The target was a general secretion pathway GspH domain-containing protein from Candidatus Bathyarchaeota, possibly a single domain of it.

Target sequence: MASEATTYFYTLLALGVIGLMITASFEAHAMDLRTASGKRELKGLLEAIASEGAELIALAEATDASSRVCLRLPGTLGNIRWWARLASDSTGAWVEGGLGDPWEGRPELRVELPWNVSVSGTYEGGVGTLSLSCSRQGSDIMLILGKWEAG

Starting minibinder: MSPSEYAAKYRPRRAPYYRTKMEITFPTDDGGKITFTVDFDDLDEDEQKLLRSLIRLLVYILKKLKKAKQ

Folding the sequences together gives this model.
């Protein structure tokens, strides 16, 4: 016959193990949801930056004016820092970004800028307010991402 | 796709951000410049929407006029 003390001990151990497994699974699932939410929000921010840039490019194409806009953005996405950068190569230009620090990170997402424009600059989430500036030099249009200088 | 069409496609439905300030600088004939500054924080939401719409309309009209001259 099995001992009552032995049965009680195994029952408590099994309940403890099950409790730990449920807790660990719930914590992992919550962490995954936060990361996915941050990545979705990052895509939205990159698209918003691209959209504002497109409006400035449209203004530059229509006029000889230069322009810049200040955007107020959240400093973190799901308690994770983010960054954005304008980049280009021989195939075109884009807005890229990622979660975490820009000096560590490969870009996680990018949004294409399907025009012949010169681009540069980086913005770190939470470090000042975001600035987009656009100018036209002859036929060349330049879009610069950065931090708004206090005015 | 034109920059204007692109901007409309990607414009966020619920903005996690908003425009707070905009500067537009025109060159002058003497090599100087004139800068117009708009502070969106001083405007209510309806005023900001109206101003944003007027800027887009201006760009549209100027593009049409420039295209017609060429």
């Amino acid at each position: 016959m099995a001992s009552e003390a032995t049965t009680y001990f195994y029952t408590l151990l099994a309940l403890g193990v099950i409790g730990l497994m449920i807790t660990a699974s719930f914590e992992a699932h919550a962490m995954d949801l936060r990361t996915a939410s941050g990545k979705r929000e990052l895509k939205g921010l990159l698209e918003a930056i691209a959209s504002e840039g497109a409006e400035l490019i449209a203004l530059a194409e229509a006029t000889d004016a230069s322009s810049r806009v200040c955007l107020r953005l959240p400093g973190t996405l799901g308690n994770i820092r983010w960054w954005a950068r304008l980049a280009s190569d021989s195939t075109g230009a884009w807005v890229e970004g990622g979660l975490g620090d820009p000096w560590e990170g490969r870009p996680e997402l990018r949004v294409e800028l399907p025009w012949n424009v010169s681009v540069s600059g980086t913005y770190e989430g939470g470090v000042g307010t975001l600035s987009l500036s656009c100018s036209r030099q002859g036929s060349d249009i330049m879009l610069i991402l950065g931090k708004w200088e206090a005015g | 796709m034109s920059p204007s069409e692109y901007a409309a496609k990607y414009r966020p439905r619920r903005a996690p951000y908003y425009r707070t300030k905009m500067e537009i600088t025109f060159p002058t004939d003497d090599g100087g410049k004139i800068t117009f500054t708009v502070d969106f924080d001083d405007l209510d939401e309806d005023e900001q929407k109206l101003l944003r719409s007027l800027i887009r309309l201006l760009v549209y009209i100027l593009k049409k006029l420039k295209k017609a001259k060429q």

Nothing was measured experimentally; all structures and binding effects are computational predictions.

## Design 1: M1Q/M22Q

Modelling placed M1Q/M22Q above the starting design, and it became the parent sequence. At the binder's N-terminus, Q1 kept the backbone hydrogen bond to target W115. In the first strand, M22 had only grazed target L56, L59 and S67 through V69, whereas Q22 packed against V69. That firmer contact may have helped, though neither replacement was tested alone.

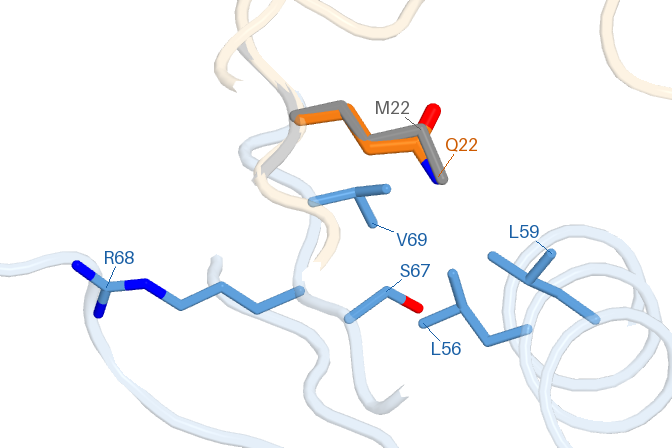
M22Q is shown with the old side chain in gray, the new one in orange, and target L56, L59, S67, R68 and V69 in blue. Dashes in these pictures mark polar contacts in a single prediction; the text follows the consensus of the predictions, so the two can differ.

## Design 2: Y10M/T25F

With Y10M/T25F introduced, predicted binding stayed about the same, so the parent sequence stood. In the binder's first helix, M10 rested on target E47, as the tyrosine had, and also reached S51. Binder F25 kept the backbone pairing with target S66 and added packing on S66 and S67, while binder Y18 lost a hydrogen bond to target R72. Extra contact with these polar residues brought no net benefit.

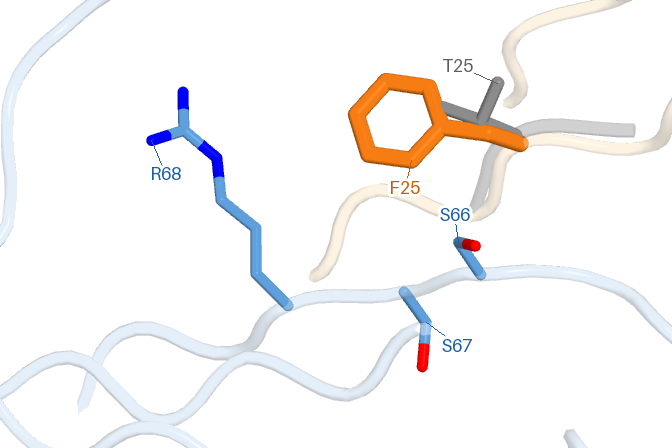
T25F is shown beside target S66, S67 and R68.

## Design 3: A15Q/K66N

A15Q/K66N was neutral for predicted binding and was not kept. Binder position 15 had no steady contact with either side chain. In the second helix, K66 had hydrogen-bonded to the backbone of target E61 but lay near the like charge of target R136. N66 gave up both and merely brushed target A62 and T63, so the loss and the relief may have cancelled.

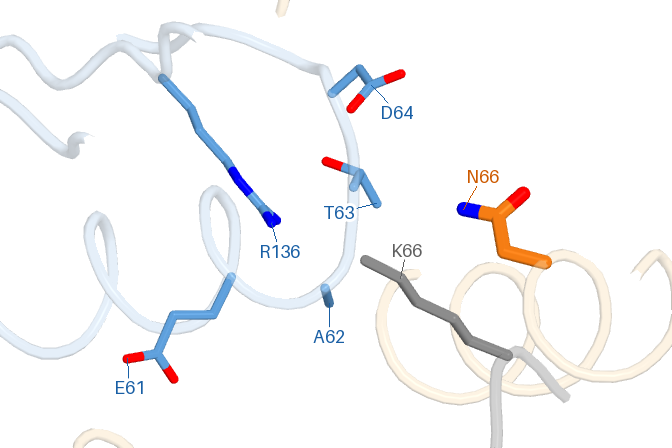
K66N is shown with target E61, A62, T63, D64 and R136.

## Design 4: Y10R/A15M/V59I

The binder with Y10R/A15M/V59I was predicted to be comparable to the parent sequence, which stayed in place. Binder R10 exchanged packing on target E47 for a salt bridge, and M15 made no lasting contact. In the second helix, V59 had packed on target A58 and L59, while I59 held only L59. An exposed salt bridge competes with water, which may explain why the new one yielded no evident gain.

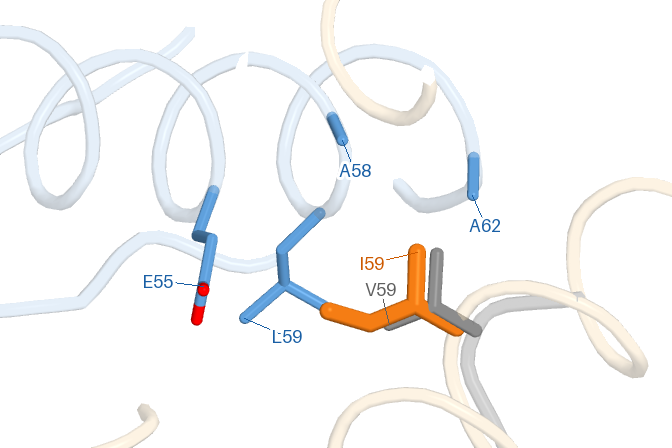
V59I is shown near target E55, A58, L59 and A62, with the old binder laid onto the new pose.

## Design 5: P16N/K21L

Under P16N/K21L, predicted affinity rose, and both replacements were carried forward. Binder position 16 remained at the fringe of the interface. In the first strand, L21 paired with the backbone of target C70 and packed on W148, just as the lysine had, while binder E23 lost its packing on that tryptophan. An uncharged leucine may suit the aromatic surface better, but the contacts alone did not explain the gain.

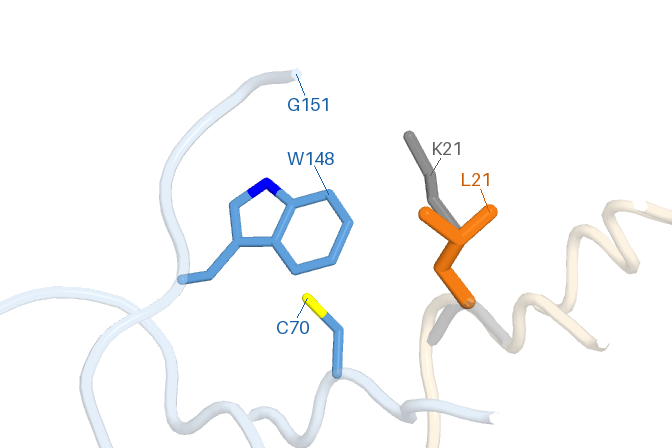
K21L is shown with target C70, W148 and G151.

## Design 6: R19N/L21F/K66L

Modelling ranked R19N/L21F/K66L below the parent sequence, and it was dropped. Binder R19, in the loop before the first strand, had formed salt bridges with target E52 and E55 and packed on V69 and L71. The short, neutral N19 did neither, and nearby Y17 lost its hold on target A48 and E52. Binder F21 added packing on target C70, while L66 lost the lysine's bonds to target E61 and D64. Lost charge pairing was a likely cause, though the replacements were not separated.

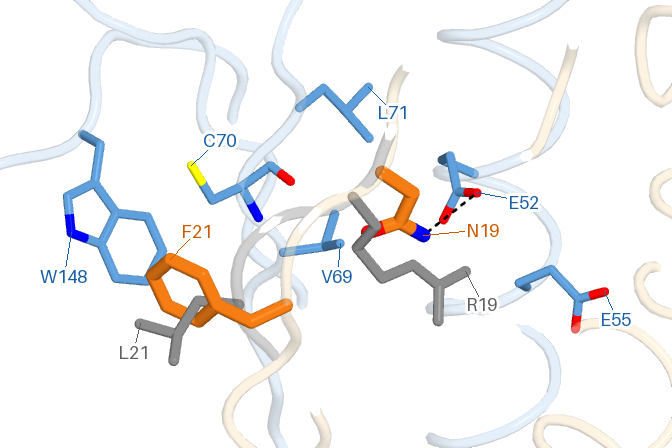
R19N and L21F are shown with target E52, E55, V69, C70, L71 and W148.

## Design 7: I24V/T25I

Introducing I24V/T25I improved predicted binding and gave a new parent sequence. Binder position 24 moved its packing from target L59 to S67, and I25 kept the backbone pairing with target S66. In the second helix, binder V59 and K63 gained packing on target T63, and K63 bonded to the backbone of target A62. Some contacts went, including the salt bridge from binder R56 to target E55. Both new side chains favor strands and may have seated the helix better indirectly.

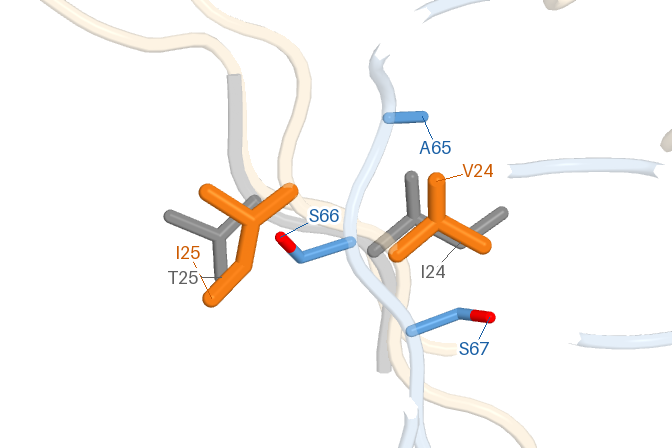
I24V and T25I are shown beside target A65, S66 and S67, with the old binder laid onto the new pose.

## Design 8: E23M/R52Y

E23M/R52Y was strongly detrimental to predicted binding and was discarded. Binder E23 had held target R68 through both backbone pairing and a salt bridge, and M23 kept neither. In the second helix, binder R52 had formed salt bridges with target E52 and E55, for which Y52 substituted a hydrogen bond and packing. The pose shifted, breaking the links from binder Y18 to target R72 and from binder R19 to target E55. The charge pairs may have helped keep the strand in register.

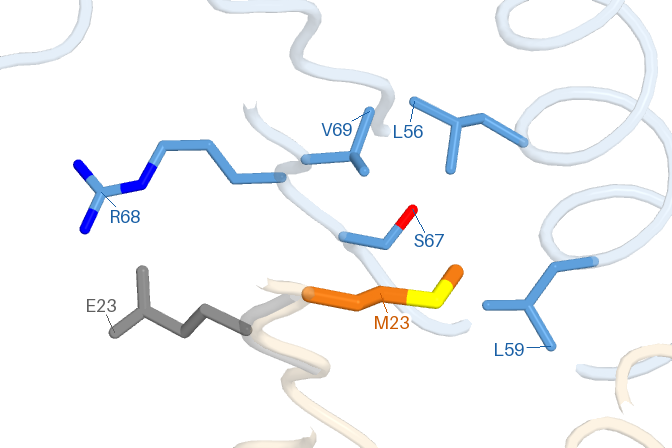
E23M is shown with target L56, L59, S67, R68 and V69.

## Design 9: Y18F/Q22A

The binder with Y18F/Q22A was predicted to be far weaker than the parent sequence and was set aside. Binder Y18 had packed on target R72 and paired with its backbone, and Q22 had packed on target V69. The variant could not be placed reliably on the target, so no new contacts could be read, and the loss could not be assigned to either replacement.

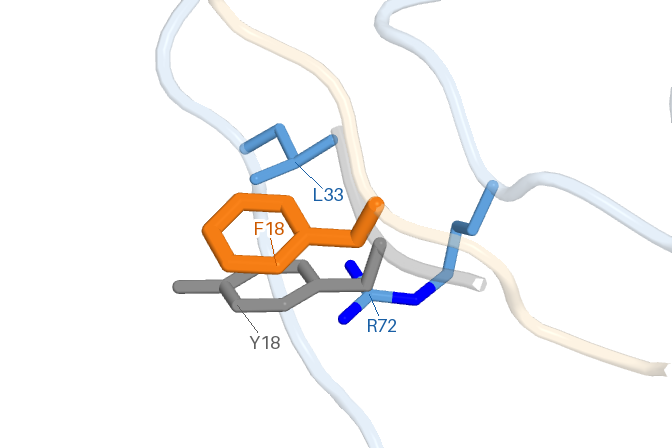
Y18F is shown near target L33 and R72, with the variant laid onto the earlier design's pose.

## Design 10: P27D/Y60S

Under P27D/Y60S, predicted affinity hardly moved, and the parent sequence was retained. Binder P27, at the end of the first strand, had only skimmed target D64 and A65, and D27 made no steady contact. In the second helix, position 60 lightly touched target T63 as either tyrosine or serine. Neither original side chain appeared to contribute much.

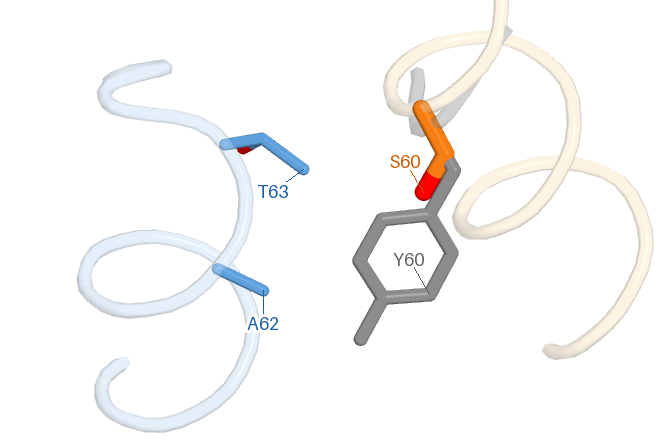
Y60S is shown near target A62 and T63.

## Design 11: S4L/T20G/K66R

Modelling put S4L/T20G/K66R ahead of the parent sequence, which it replaced. In the first helix, L4 packed on target A58, which the serine had scarcely reached. Binder G20 lost the threonine's packing on target R72 but preserved the backbone pairing with C70. Binder K66 had no steady contact in this parent sequence, whereas R66 formed a salt bridge with target D64. The added nonpolar packing and the charge pair were both plausible contributors.

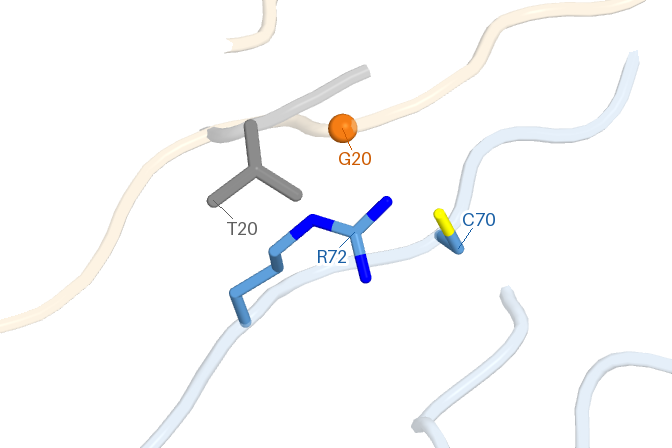
T20G is shown with target C70 and R72.

## Design 12: Y18P/R56F/Y60L

With Y18P/R56F/Y60L introduced, predicted binding strengthened, and all three were kept. Binder P18 retained the backbone pairing and packing with target R72, so these did not require an aromatic ring. In the second helix, F56 covered target A58, L59 and A62, a nonpolar patch the arginine had hardly used, and L60 packed on target T63. Binder R14 gained contacts with target A48 and S51, while Y17 let go of target E52. Burial of the patch was a likely, though unisolated, source of the gain.

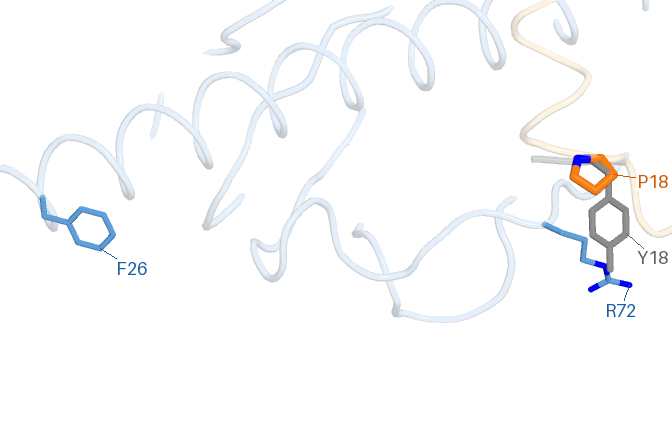
Y18P is shown with target F26 and R72.

## Design 13: R19P/I34V/Q48N

R19P/I34V/Q48N was detrimental to predicted binding and was not adopted. Binder positions 34 and 48 had no steady target contact before or after. P19 lost the arginine's salt bridges to target E52 and E55 and its packing on V69, and neighboring P18 came away from target R72. Position 19 was the likeliest cause, since proline removed the charge and probably constrained the loop.

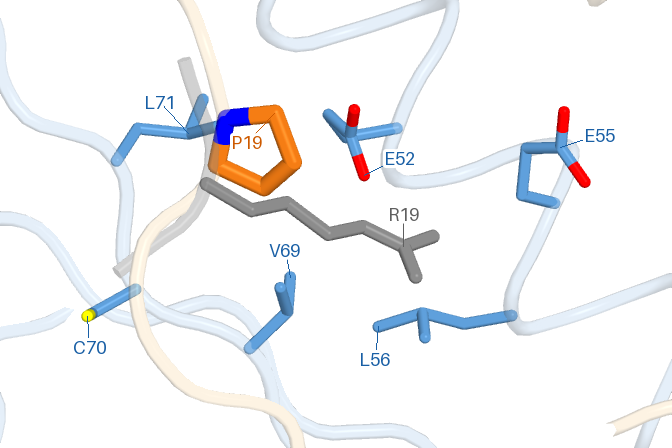
R19P is shown with target E52, E55, L56, V69, C70 and L71.

## Design 14: R19E/E23D

The binder with R19E/E23D was predicted to be much weaker, leaving the parent sequence unchanged. Binder E19 still packed on the target but put a negative charge beside target E52 and E55, and binder R52 lost its salt bridge to target E52. Binder D23 preserved both the backbone pairing and the salt bridge with target R68. This pointed to repulsion at position 19, in line with the smaller losses in designs with uncharged residues there.

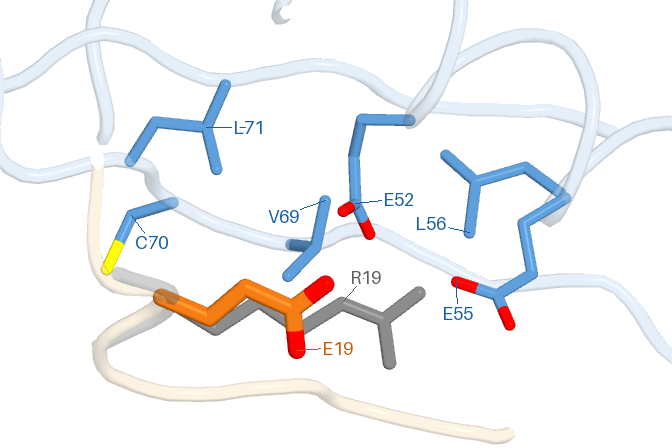
R19E is shown with target E52, E55, L56, V69, C70 and L71.

## Design 15: P18E/F26W

Under P18E/F26W, predicted affinity fell sharply, and neither replacement was kept. Binder E18 retained the backbone pairing with target R72 but lost the packing, and formed no salt bridge despite its opposite charge. In the first strand, W26 packed on target T63 and A65, which the phenylalanine had only brushed. Binder Y10 and R14 lost contacts with target S51, suggesting a disturbed first helix, but the contacts did not fully explain so large a drop.

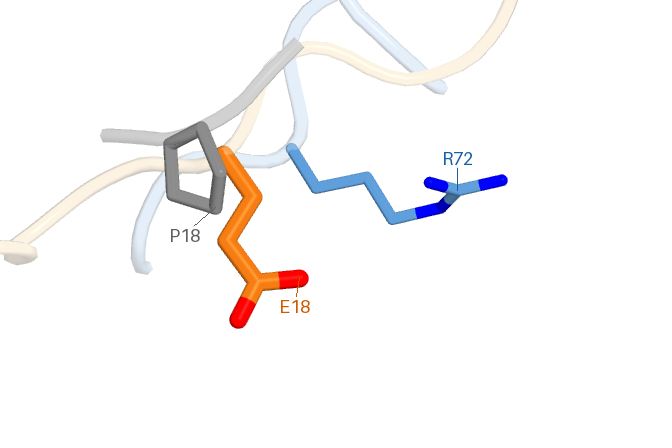
P18E is shown beside target R72.

## Design 16: Y17I/D41L

Modelling placed Y17I/D41L below the parent sequence, which was retained. Binder Y17 had spread over target L45, A48, L73 and P74, and the smaller I17 no longer reached P74. In a separate binder loop, L41 gave up the aspartate's salt bridge to target R72, and P18 also lost its packing there. Either the reduced nonpolar coverage or the looser hold on that arginine could have been responsible.

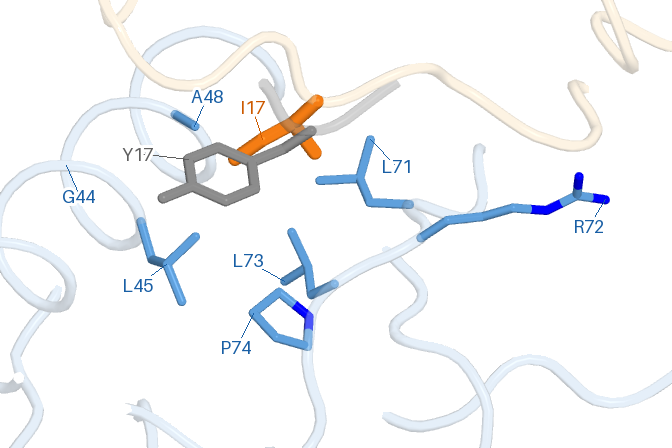
Y17I is shown with target G44, L45, A48, L71, R72, L73 and P74.

## Design 17: Y10T/V59Y/K63I

Introducing Y10T/V59Y/K63I weakened predicted binding, and the design was dropped. Binder T10 hydrogen-bonded to target S51 but lost the tyrosine's packing on S51 and E47. In the second helix, Y59 kept contact with target L59 but traded T63 for E55, while I63 packed on target A58 and A62 and lost the hydrogen bond to the A62 backbone. Binder Y6 also lost its hold on target E112 and P114. Both helices seemed to have settled less favorably.

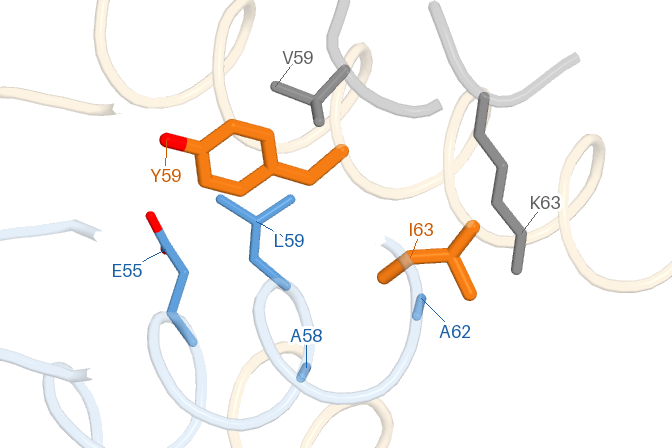
K63I and V59Y are shown near target E55, A58, L59 and A62, with the old binder laid onto the new pose.

## What the predictions favored

Design 12 was the best overall, with a confidently modelled interface and far better predicted binding than the start. It carried M1Q/S4L/P16N/Y18P/T20G/K21L/M22Q/I24V/T25I/R56F/Y60L/K66R.

Final sequence: QSPLEYAAKYRPRRANYPRGLQEVIFPTDDGGKITFTVDFDDLDEDEQKLLRSLIFLLVLILKKLRKAKQ

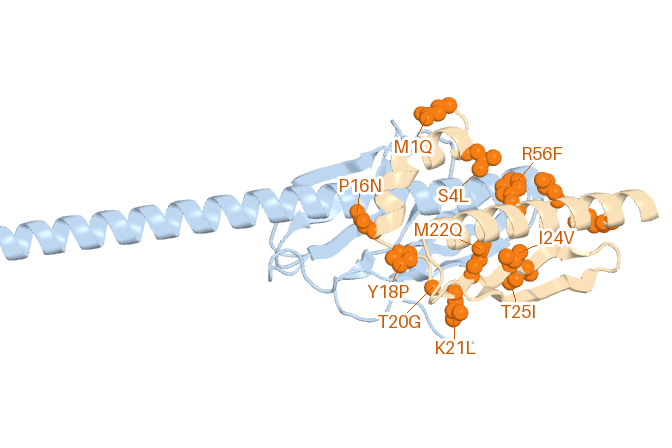
The final complex is shown with the target in pale blue, the binder in pale orange, and side chains that differ from the start as orange spheres.

Because replacements came in groups, each preference remained an inference. The predictions favored a binder whose backbone, from position 18 to 25, paired with target R72, C70, R68 and S66. Side chains there had some latitude: proline served at 18, glycine at 20 and leucine at 21, against target W148, while glutamine at 22 packed on target V69.

They also favored complementary charges around that strand. Binder R19 and R52 met the acidic target pair E52 and E55, joined by R14 in the final model, and every design that replaced R19 fared worse. Acidic binder residues at 23 and 41 met target R68 and R72, and binder R66 reached target D64.

Nonpolar packing completed the preferred interface. Binder P3, L4 and Y6 covered the target surface around A54, A58 and W115, and Y17 spanned target L45, A48, L73 and P74. Binder F56 lay on target A58, L59 and A62, with V59, L60 and K63 gathered around target T63.

The predictions argued most clearly against an acidic residue at binder position 19, and against removing the charges at 23 and 52 together. The pairs Y18F/Q22A and P18E/F26W were also very costly, for less clear reasons. Designs that altered peripheral binder positions 15 and 27 gained nothing, and extra contacts were a poor bargain when established backbone bonds or salt bridges were lost.